# Reading a Nanobody Interface Change by Change: Ribose-Binding Protein RbsB

The target is RbsB, the periplasmic ribose-binding protein of the ribose ABC transport system from *Klebsiella pneumoniae*; the binder is a nanobody.

Target sequence: MVFVGSDERESGTLQMEALAKLANYKGNVAIMIGNLTDAGALQRTKDVEQVVAKYPAMKVVQKQPANYSRSEGMDLMQNWTGNGEAIDIVAANNDEMAIGAAMALEKSQKKLLIGGSTPPRTG

Starting nanobody: QVQLQESGGGLVQAGGSLRLSCAASGRTFSIDTMGWFRQAPGKEREFVAAVSWSDGSTYNADSVKGRFTISRDNAKNTVSLQMNSLKPEDTAVYYCAARLKDEYAISGAAYWGQGTQVTVSS

The two are predicted to dock like this:
Amino acid sequence: MVFVGSDERESGTLQMEALAKLANYKGNVAIMIGNLTDAGALQRTKDVEQVVAKYPAMKVVQKQPANYSRSEGMDLMQNWTGNGEAIDIVAANNDEMAIGAAMALEKSQKKLLIGGSTPPRTG
Amino acid sequence: QVQLQESGGGLVQAGGSLRLSCAASGRTFSIDTMGWFRQAPGKEREFVAAVSWSDGSTYNADSVKGRFTISRDNAKNTVSLQMNSLKPEDTAVYYCAARLKDEYAISGAAYWGQGTQVTVSS
Repeated sequence: MVFVGSDERESGTLQMEALAKLANYKGNVAIMIGNLTDAGALQRTKDVEQVVAKYPAMKVVQKQPANYSRSEGMDLMQNWTGNGEAIDIVAANNDEMAIGAAMALEKSQKKLLIGGSTPPRTG
Repeated sequence: QVQLQESGGGLVQAGGSLRLSCAASGRTFSIDTMGWFRQAPGKEREFVAAVSWSDGSTYNADSVKGRFTISRDNAKNTVSLQMNSLKPEDTAVYYCAARLKDEYAISGAAYWGQGTQVTVSS
């Protein structure tokens, strides 16, 4: 399983570097964790945090599980927006949670960058 | 809190060099990362380079890679930007920025200096 861990770290790093570049290396990042007991999700989350830490105008402001679930990603995103969280970027550990976040913003006029395991999308 | 002061800006011919410096004061133990952004007239402020305060790792924007070198002096709480092979498109106000460690960060805001003008003539 060492091979899987290394691949997942590279994926989280590449994901967050792409998001950071699109955000002009500025903004508040929220992380949707796949599962707290999944080593791959924890490694991707650490990779995202490590990339954000490089850039003085970026910060992780939220980090919560959504369990690889589209519906939980949607609920989590609704909670964040309902609480008035200042989020500019959502980095999700997989596409399902990213899709859920995008669905939560369907009627919102706020523009966020949302990324899963595929290229970033504007939410 | 943290205050940042830039110095070293000026007028230089294309192909020339300048060295910018940024001194941090105040609660400097709270600093995690420092770096440089720049803003040309009519453009958004853009990232230039950063250095980690803990391990000294450096990161450069693609547009300046190979030409600019960021360095730090933890004893003086100073970050420097050596700018070589300057081009007219490097003309901008250069801002120092600092990020606090997570345990001291509030609302994710960076601390900014006042800026120093760099002008590269052809």

Every structure and every verdict on binding below was computed by structure prediction; none was measured. Residues are numbered sequentially along each chain as shown.

## Ala109→Asp

Each variant was compared with its parent, the best design so far; here that was the starting nanobody. Ala109, in the binder's CDR3, had no lasting contact with the target. The change made predicted binding stronger. Asp109 formed a salt bridge with the target's Lys59, and the binder's Ile106 settled against target Val60. Pairing opposite charges is the likely reason, since alanine could offer Lys59 nothing comparable. Asp109 was carried forward into the new parent.

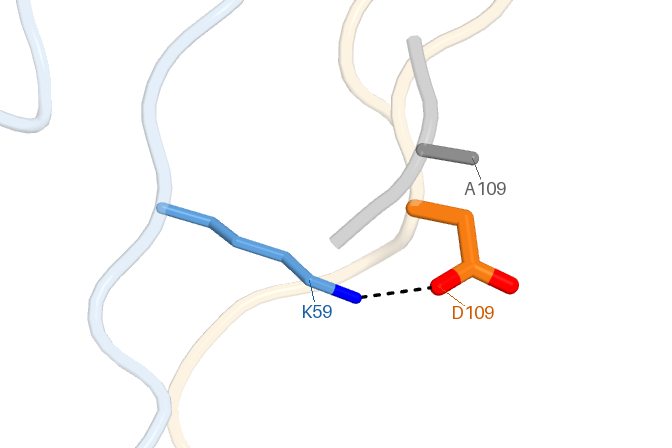
Ala109→Asp in close-up, with the old side chain in gray, the new one in orange and the target's Lys59 in blue. Only one of the repeated predictions is pictured each time, with dashes for its possible hydrogen bonds; a bond that most other predictions lack is treated as absent in the text.

## Ala50→Phe with Ala110→Tyr

Ala50 in CDR2 lightly touched the target's Lys54 and Pro56, while Ala110 in CDR3 brushed Pro56 and Ala57. With both changes in place, predicted binding deteriorated greatly versus the parent. Phe50 did rest on target Ala53 and Lys54, and Tyr110 lay against Pro56 and hydrogen-bonded to the backbone of Ala53. However, the binder's Phe37, Phe47 and Tyr59 each lost a contact, with Lys26, Tyr55 and Lys54 respectively. Two bulky rings may have crowded out these neighbors. The parent was kept.

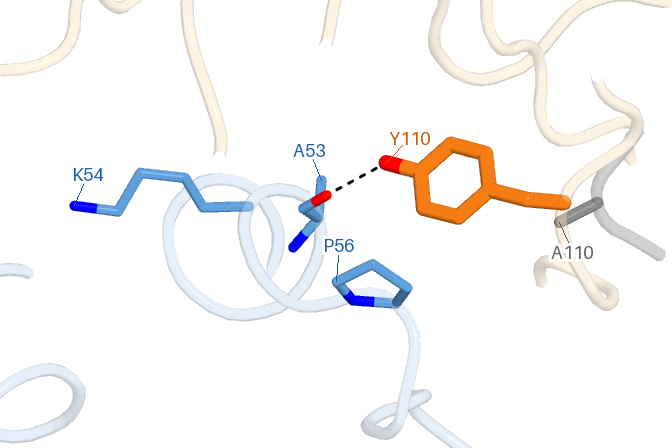
Ala110→Tyr near the target's Ala53, Lys54 and Pro56, with the old binder laid onto the new pose.

## Met34→Tyr with Arg99→Phe

Met34 in CDR1 made only slight contact with target Pro56. Arg99 in CDR3 did far more: its side chain hydrogen-bonded to the backbone of the target's Val52, Ala53, Tyr55 and Met58, and lay against Ala53 and Pro56. In the double mutant, predicted target binding was greatly diminished. The model could not place this variant reliably, so its contacts cannot be read. Phenylalanine cannot replace arginine's hydrogen bonds, a plausible cause, though the pair leaves the blame unassigned. The parent stood.

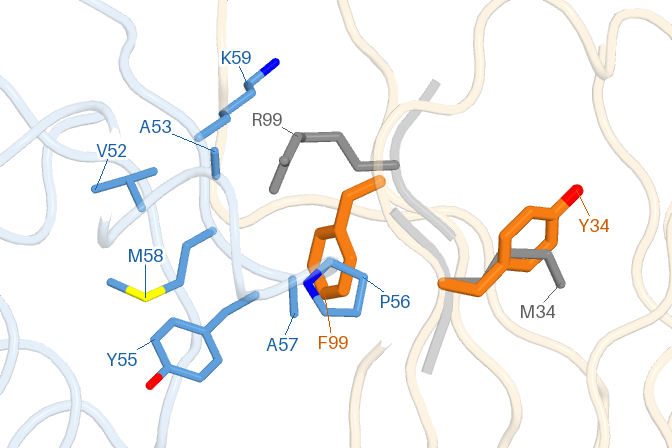
Met34→Tyr and Arg99→Phe, laid onto the earlier design's pose, near target residues including Val52, Ala53, Tyr55, Pro56 and Met58.

## Ala97→Lys

Ala97, at the start of CDR3, sat against the target's Pro56. Due to the change to lysine, the modelled interaction was severely undermined. No dependable placement emerged, so there were no new contacts to interpret. As this was a single change, the loss belongs to it: a long, charged side chain probably suits the nonpolar surface of Pro56 poorly. Ala97 stayed in the parent.

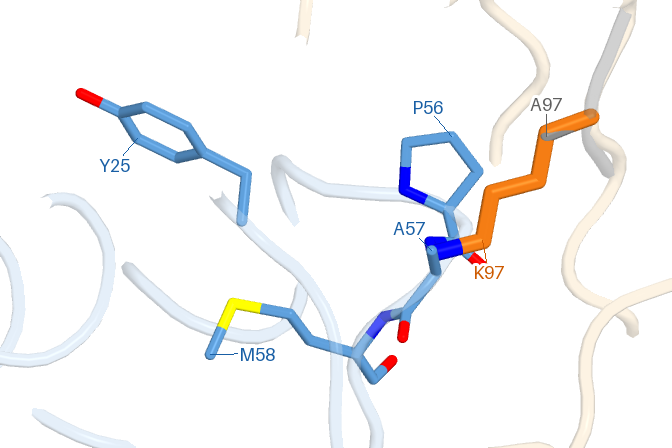
Ala97→Lys, laid onto the earlier design's pose, with the target's Tyr25, Pro56, Ala57 and Met58.

## Ala97→Ile with Ser107→Met

Ala97 again began against target Pro56. Ser107, later in CDR3, touched the target's Lys59 and Val60 and hydrogen-bonded to the backbone of Val60. Together the changes made predicted binding stronger. Ile97 covered both Pro56 and Ala57, while Met107 reached Val52, Ala53, Lys59 and Val60. Greater nonpolar contact probably outweighed the lost hydrogen bond, but the two contributions were not separated. Ile97 and Met107 joined Asp109 in the new parent.

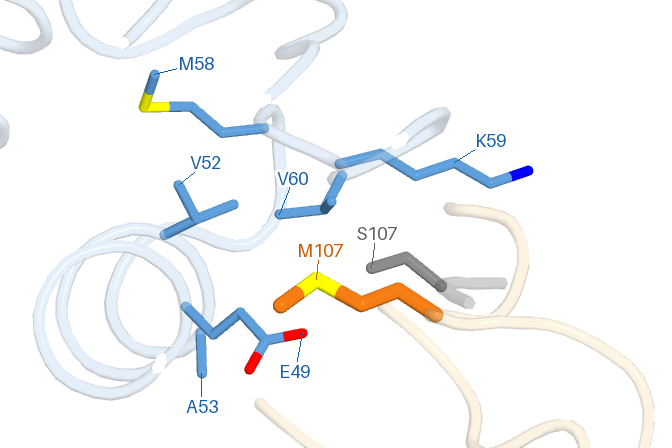
Ser107→Met beside target residues including Val52, Ala53, Lys59 and Val60.

## Met107→Leu with Asp109→Trp

In the parent, Met107 spread over the target's Val52, Ala53, Lys59 and Val60, and Asp109 held its salt bridge with Lys59. With these two CDR3 changes, predicted binding deteriorated greatly versus the parent. Neither Leu107 nor Trp109 kept a lasting contact with the target. Tryptophan carries no negative charge to pair with Lys59, which probably contributed, but the share due to leucine is unknown. Both changes were dropped.

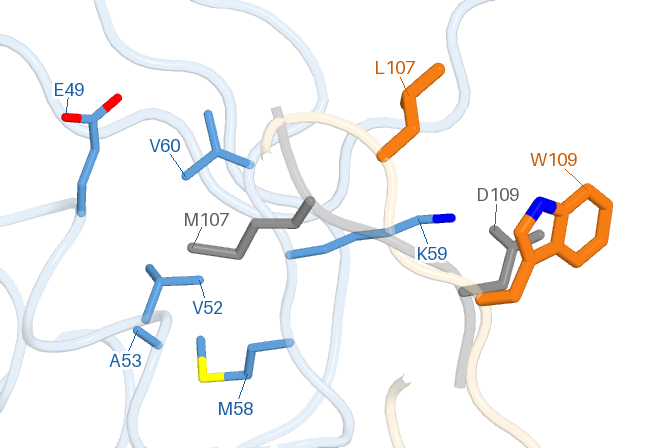
Met107→Leu and Asp109→Trp near target residues including Val52, Ala53, Lys59 and Val60.

## Thr33→Tyr with Arg99→Gly

Thr33 in CDR1 hydrogen-bonded to the backbone of target Ala53 and rested on Pro56. Arg99 held its hydrogen bonds to the backbone of Val52, Ala53, Tyr55 and Met58. In this double mutant, predicted target binding was greatly diminished. The model gave no trustworthy placement. Glycine has no side chain with which to replace arginine's bonds, a likely factor, although the larger Tyr33 may also have contributed. The parent was unchanged.

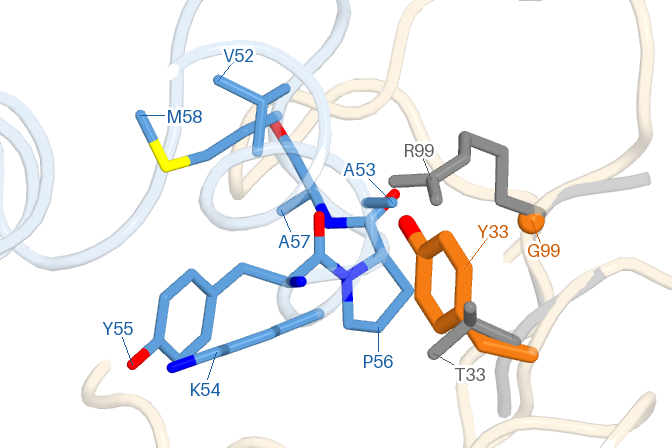
Thr33→Tyr and Arg99→Gly, laid onto the earlier design's pose, near target residues including Val52, Ala53, Tyr55, Pro56 and Met58.

## Ile106→Thr with Ala110→Asn

Ile106 in CDR3 lay against the target's Val60 and Gln62; Ala110 only grazed Pro56. Due to the paired changes, the modelled interaction was severely undermined. Thr106 found no lasting contact, and Asn110 merely skimmed Pro56 and Ala57. Elsewhere in the binder, Met107 lost Val52 and Ala53, and Trp112 lost Ala57. The smaller, more polar Thr106 may have weakened the nonpolar contact, but the pair does not show which change mattered more. Neither was kept.

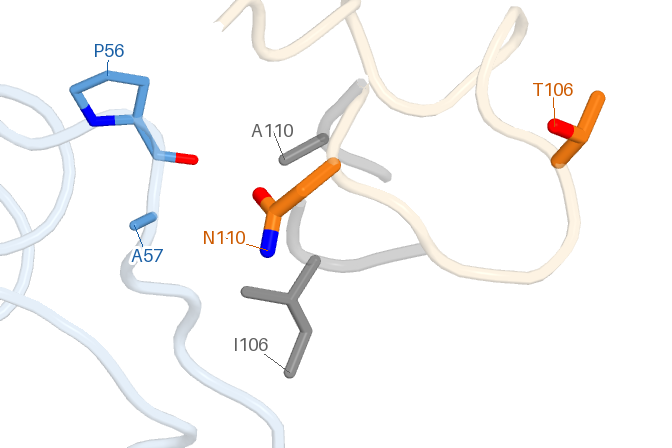
Ile106→Thr and Ala110→Asn near the target's Pro56 and Ala57, with the old binder laid onto the new pose.

## Ala50→Arg with Tyr59→Ala

Ala50 now rested on target Pro56, and Tyr59, also in CDR2, lay against Lys54. The two changes made predicted binding weaker. Arg50 gained contacts with Lys54, Tyr55 and Pro56, including a hydrogen bond to the backbone of Lys54, while Ala59 touched Tyr55. The binder's Glu44 even gained a salt bridge with target Lys26. Yet Arg50 placed its positive charge close to that of Lys54, and this repulsion is a likely cost. Losing the tyrosine may have added to it. The parent remained.

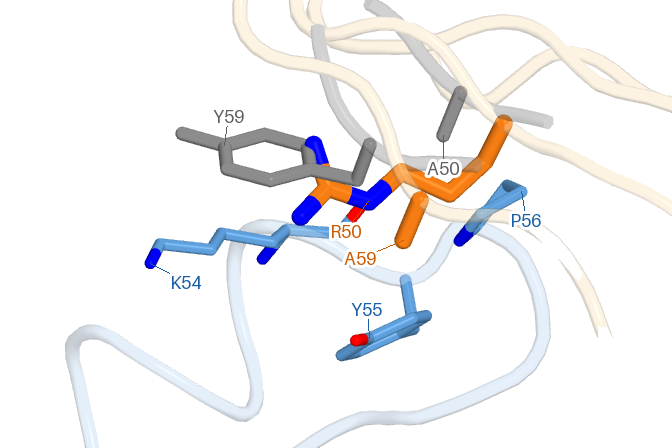
Ala50→Arg and Tyr59→Ala around the target's Lys54, Tyr55 and Pro56.

## Arg99→His

Arg99 was changed alone, from the same set of backbone hydrogen bonds to Val52, Ala53, Tyr55 and Met58 and the same contacts with Ala53 and Pro56. With histidine there, predicted binding deteriorated greatly versus the parent. The variant could not be placed with confidence. Histidine is shorter and usually less charged than arginine, so it probably could not sustain the same network. Arg99 stayed.

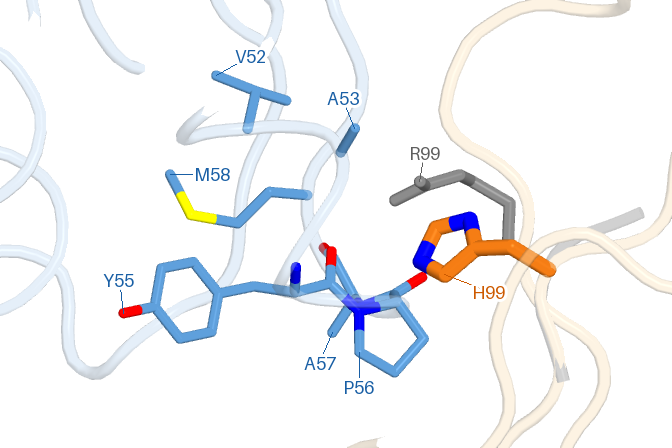
Arg99→His, laid onto the earlier design's pose, near target residues including Val52, Ala53, Tyr55, Pro56 and Met58.

## Gly108→Asp with Ala110→Val

Both CDR3 residues made only slight contact with the target, Gly108 with Lys59 and Ala110 with Pro56. In the double mutant, predicted target binding was greatly diminished. Asp108 made no lasting contact, Val110 still just grazed Pro56, and the binder's Met107 lost Val52 and Ala53. Either larger side chain may have disturbed the loop, but the contacts do not settle which. Both changes were discarded.

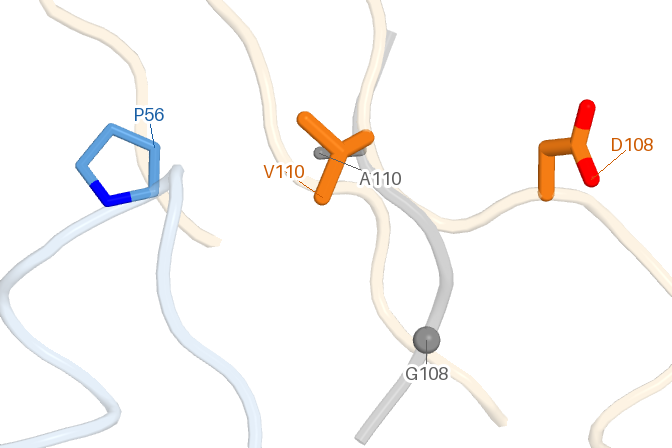
Gly108→Asp and Ala110→Val near the target's Pro56.

## Thr33→Val with Ala50→Ser

Thr33 hydrogen-bonded to the backbone of target Ala53 and touched Pro56; Ala50 rested on Pro56. Due to these changes, the modelled interaction was reinforced. Val33 kept Pro56 but gave up the hydrogen bond, while Ser50 kept Pro56 and gained one to the backbone of Lys54. A nonpolar side chain at 33 and a small polar one at 50 seem to suit their surroundings, though their effects were not separated. Val33 and Ser50 joined Ile97, Met107 and Asp109 in the parent.

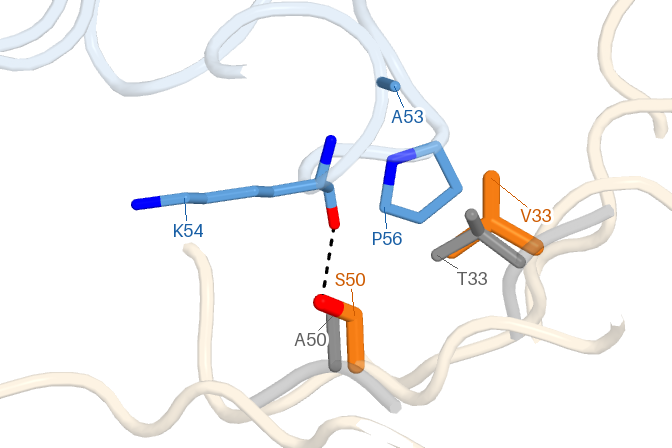
Thr33→Val and Ala50→Ser beside the target's Ala53, Lys54 and Pro56.

## Arg99→Lys

In the new parent, Arg99 still hydrogen-bonded to the backbone of Val52, Ala53, Tyr55 and Met58, and rested on Pro56. The change made predicted binding weaker. Lys99 kept Pro56 but hydrogen-bonded only to the backbone of Tyr55 and Met58, and Met107 lost Val52, Ala53 and Lys59. Lysine keeps the positive charge but has fewer hydrogen-bonding groups, so charge alone was probably not enough. The parent kept Arg99.

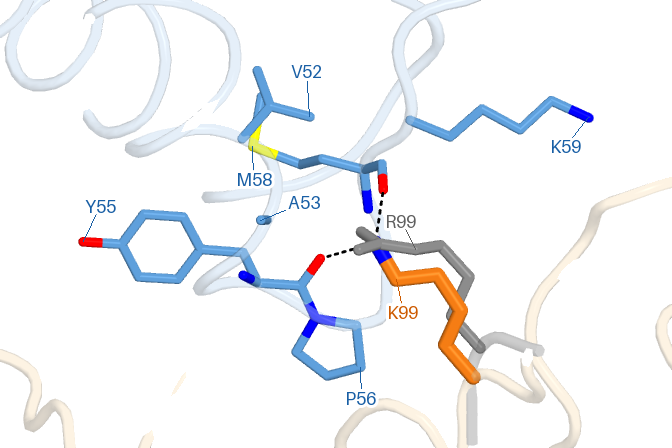
Arg99→Lys among target residues including Val52, Ala53, Tyr55, Pro56 and Met58.

## Val33→Leu with Gly108→Pro

Val33 rested on target Pro56, and Gly108 slightly touched Lys59. With both changes, predicted binding deteriorated greatly versus the parent. Leu33 actually touched more of the target, namely Ala53, Lys54, Tyr55 and Pro56, and Pro108 still grazed Lys59. Met107, however, lost Val52 and Ala53. Proline's rigidity may have disturbed the loop, but the larger Leu33 cannot be excluded. The parent stood.

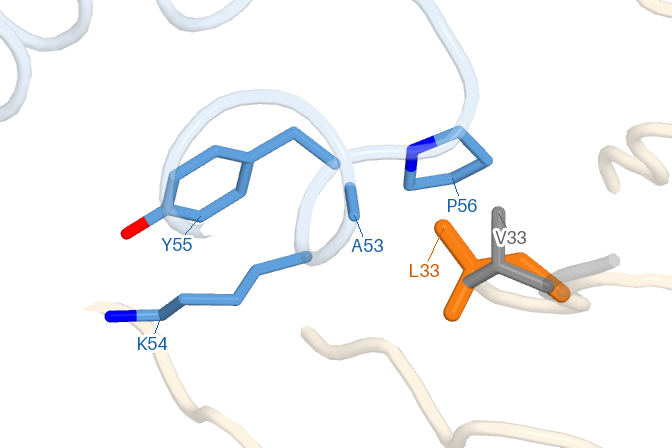
Val33→Leu near the target's Ala53, Lys54, Tyr55 and Pro56.

## Ile106→Gln

Ile106 lay against the target's Val60 and Gln62. In the glutamine mutant, predicted target binding was preserved, at about the parent's level. Gln106 made no lasting contact, which suggests that the isoleucine's contacts contributed little to the prediction. With no gain, the parent kept Ile106.

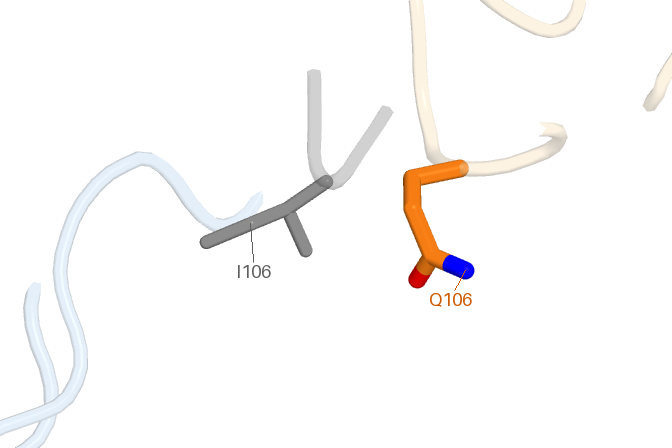
Ile106→Gln, with the old binder laid onto the new pose and no target residue close enough to be drawn.

## Arg99→Pro with Ile106→Leu

Arg99 held its four backbone partners and Pro56; Ile106 touched Val60 and Gln62. Due to this pair, the modelled interaction was severely undermined. Pro99 kept only Pro56, Leu106 just reached Lys59, and Met107 lost Val52, Ala53 and Lys59. Proline's side chain cannot form arginine's hydrogen bonds, the likelier cause, though Leu106 was not tested alone. Neither change was kept.

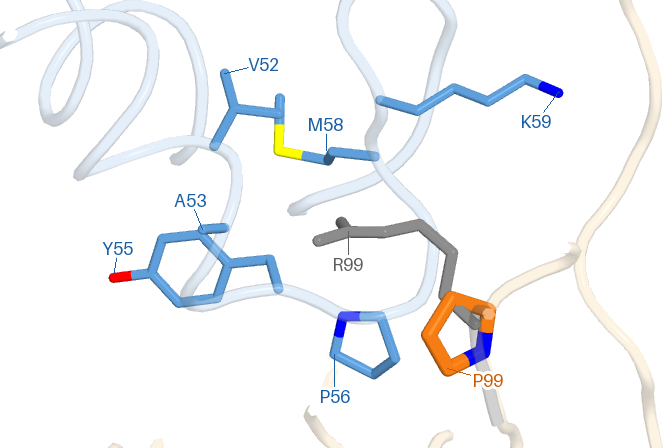
Arg99→Pro among target residues including Val52, Ala53, Tyr55, Pro56 and Met58.

## Ile97→Ala with Arg99→Gly

Ile97 covered target Pro56 and Ala57, beside Arg99 and its hydrogen bonds. The two changes made predicted binding much weaker. Ala97 kept only Pro56, Gly99 barely met it, and the whole binder shifted. Ser50 lost Pro56, and Met107 lost Val52 and Ala53. Losing both nonpolar surface and hydrogen bonds fits this result, without dividing the blame. The parent was retained.

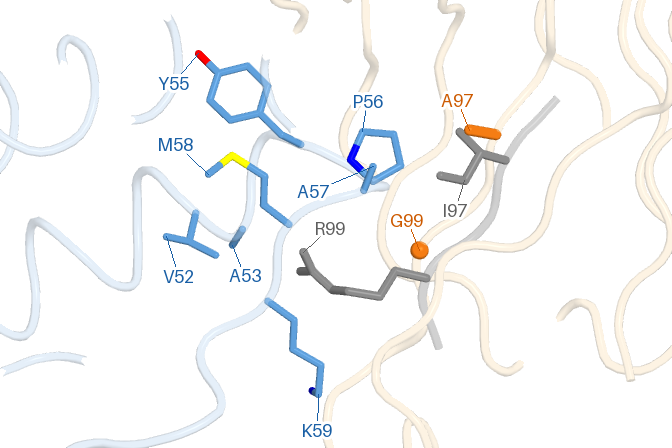
Ile97→Ala and Arg99→Gly near target residues including Val52, Ala53, Tyr55, Pro56 and Ala57.

## The resulting design

The best design overall was the parent carrying Val33, Ser50, Ile97, Met107 and Asp109. Its predicted binding was far stronger than that of the starting nanobody, and its modelled interface was confident.

Final nanobody: QVQLQESGGGLVQAGGSLRLSCAASGRTFSIDVMGWFRQAPGKEREFVASVSWSDGSTYNADSVKGRFTISRDNAKNTVSLQMNSLKPEDTAVYYCIARLKDEYAIMGDAYWGQGTQVTVSS

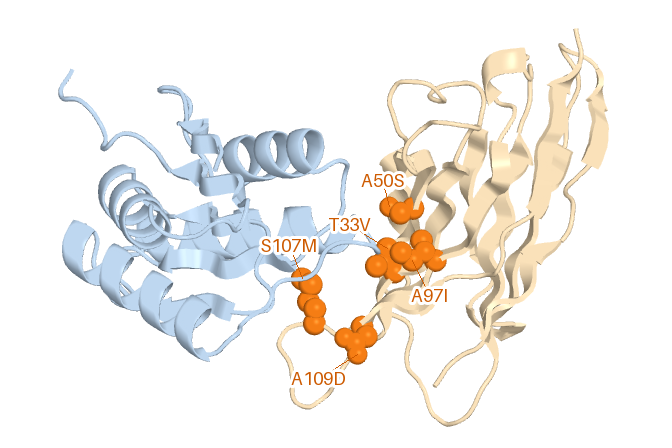
The whole final complex, with the target in pale blue, the binder in pale orange and the side chains that differ from the start as orange spheres.

## What this target wants from a binder

The predictions most clearly favor arginine at binder position 99, where it hydrogen-bonds to the backbone of target Val52, Ala53, Tyr55 and Met58. Lysine alone was worse and histidine alone far worse; phenylalanine, glycine and proline failed only in pairs.

Around target Pro56 and Ala57, they favor a nonpolar residue at 97 and disfavor lysine there. Isoleucine looks better than alanine, but was never tested alone. An acid at 109 is favored opposite target Lys59. Methionine at 107 accompanied a gain, and several weaker variants lost some of its contacts, though that link is only a correlation.

Valine at 33 and serine at 50 improved the prediction as a pair. Large residues at 50 appeared only in losing pairs, and arginine there also faced the like charge of Lys54. Positions 108 and 110 are best left small for now, since every larger replacement came in a losing pair. Position 106 tolerated glutamine, so its contacts seem dispensable.

Finally, more contacts did not guarantee a better prediction: Leu33 and Arg50 both touched more of the target in variants that fared worse.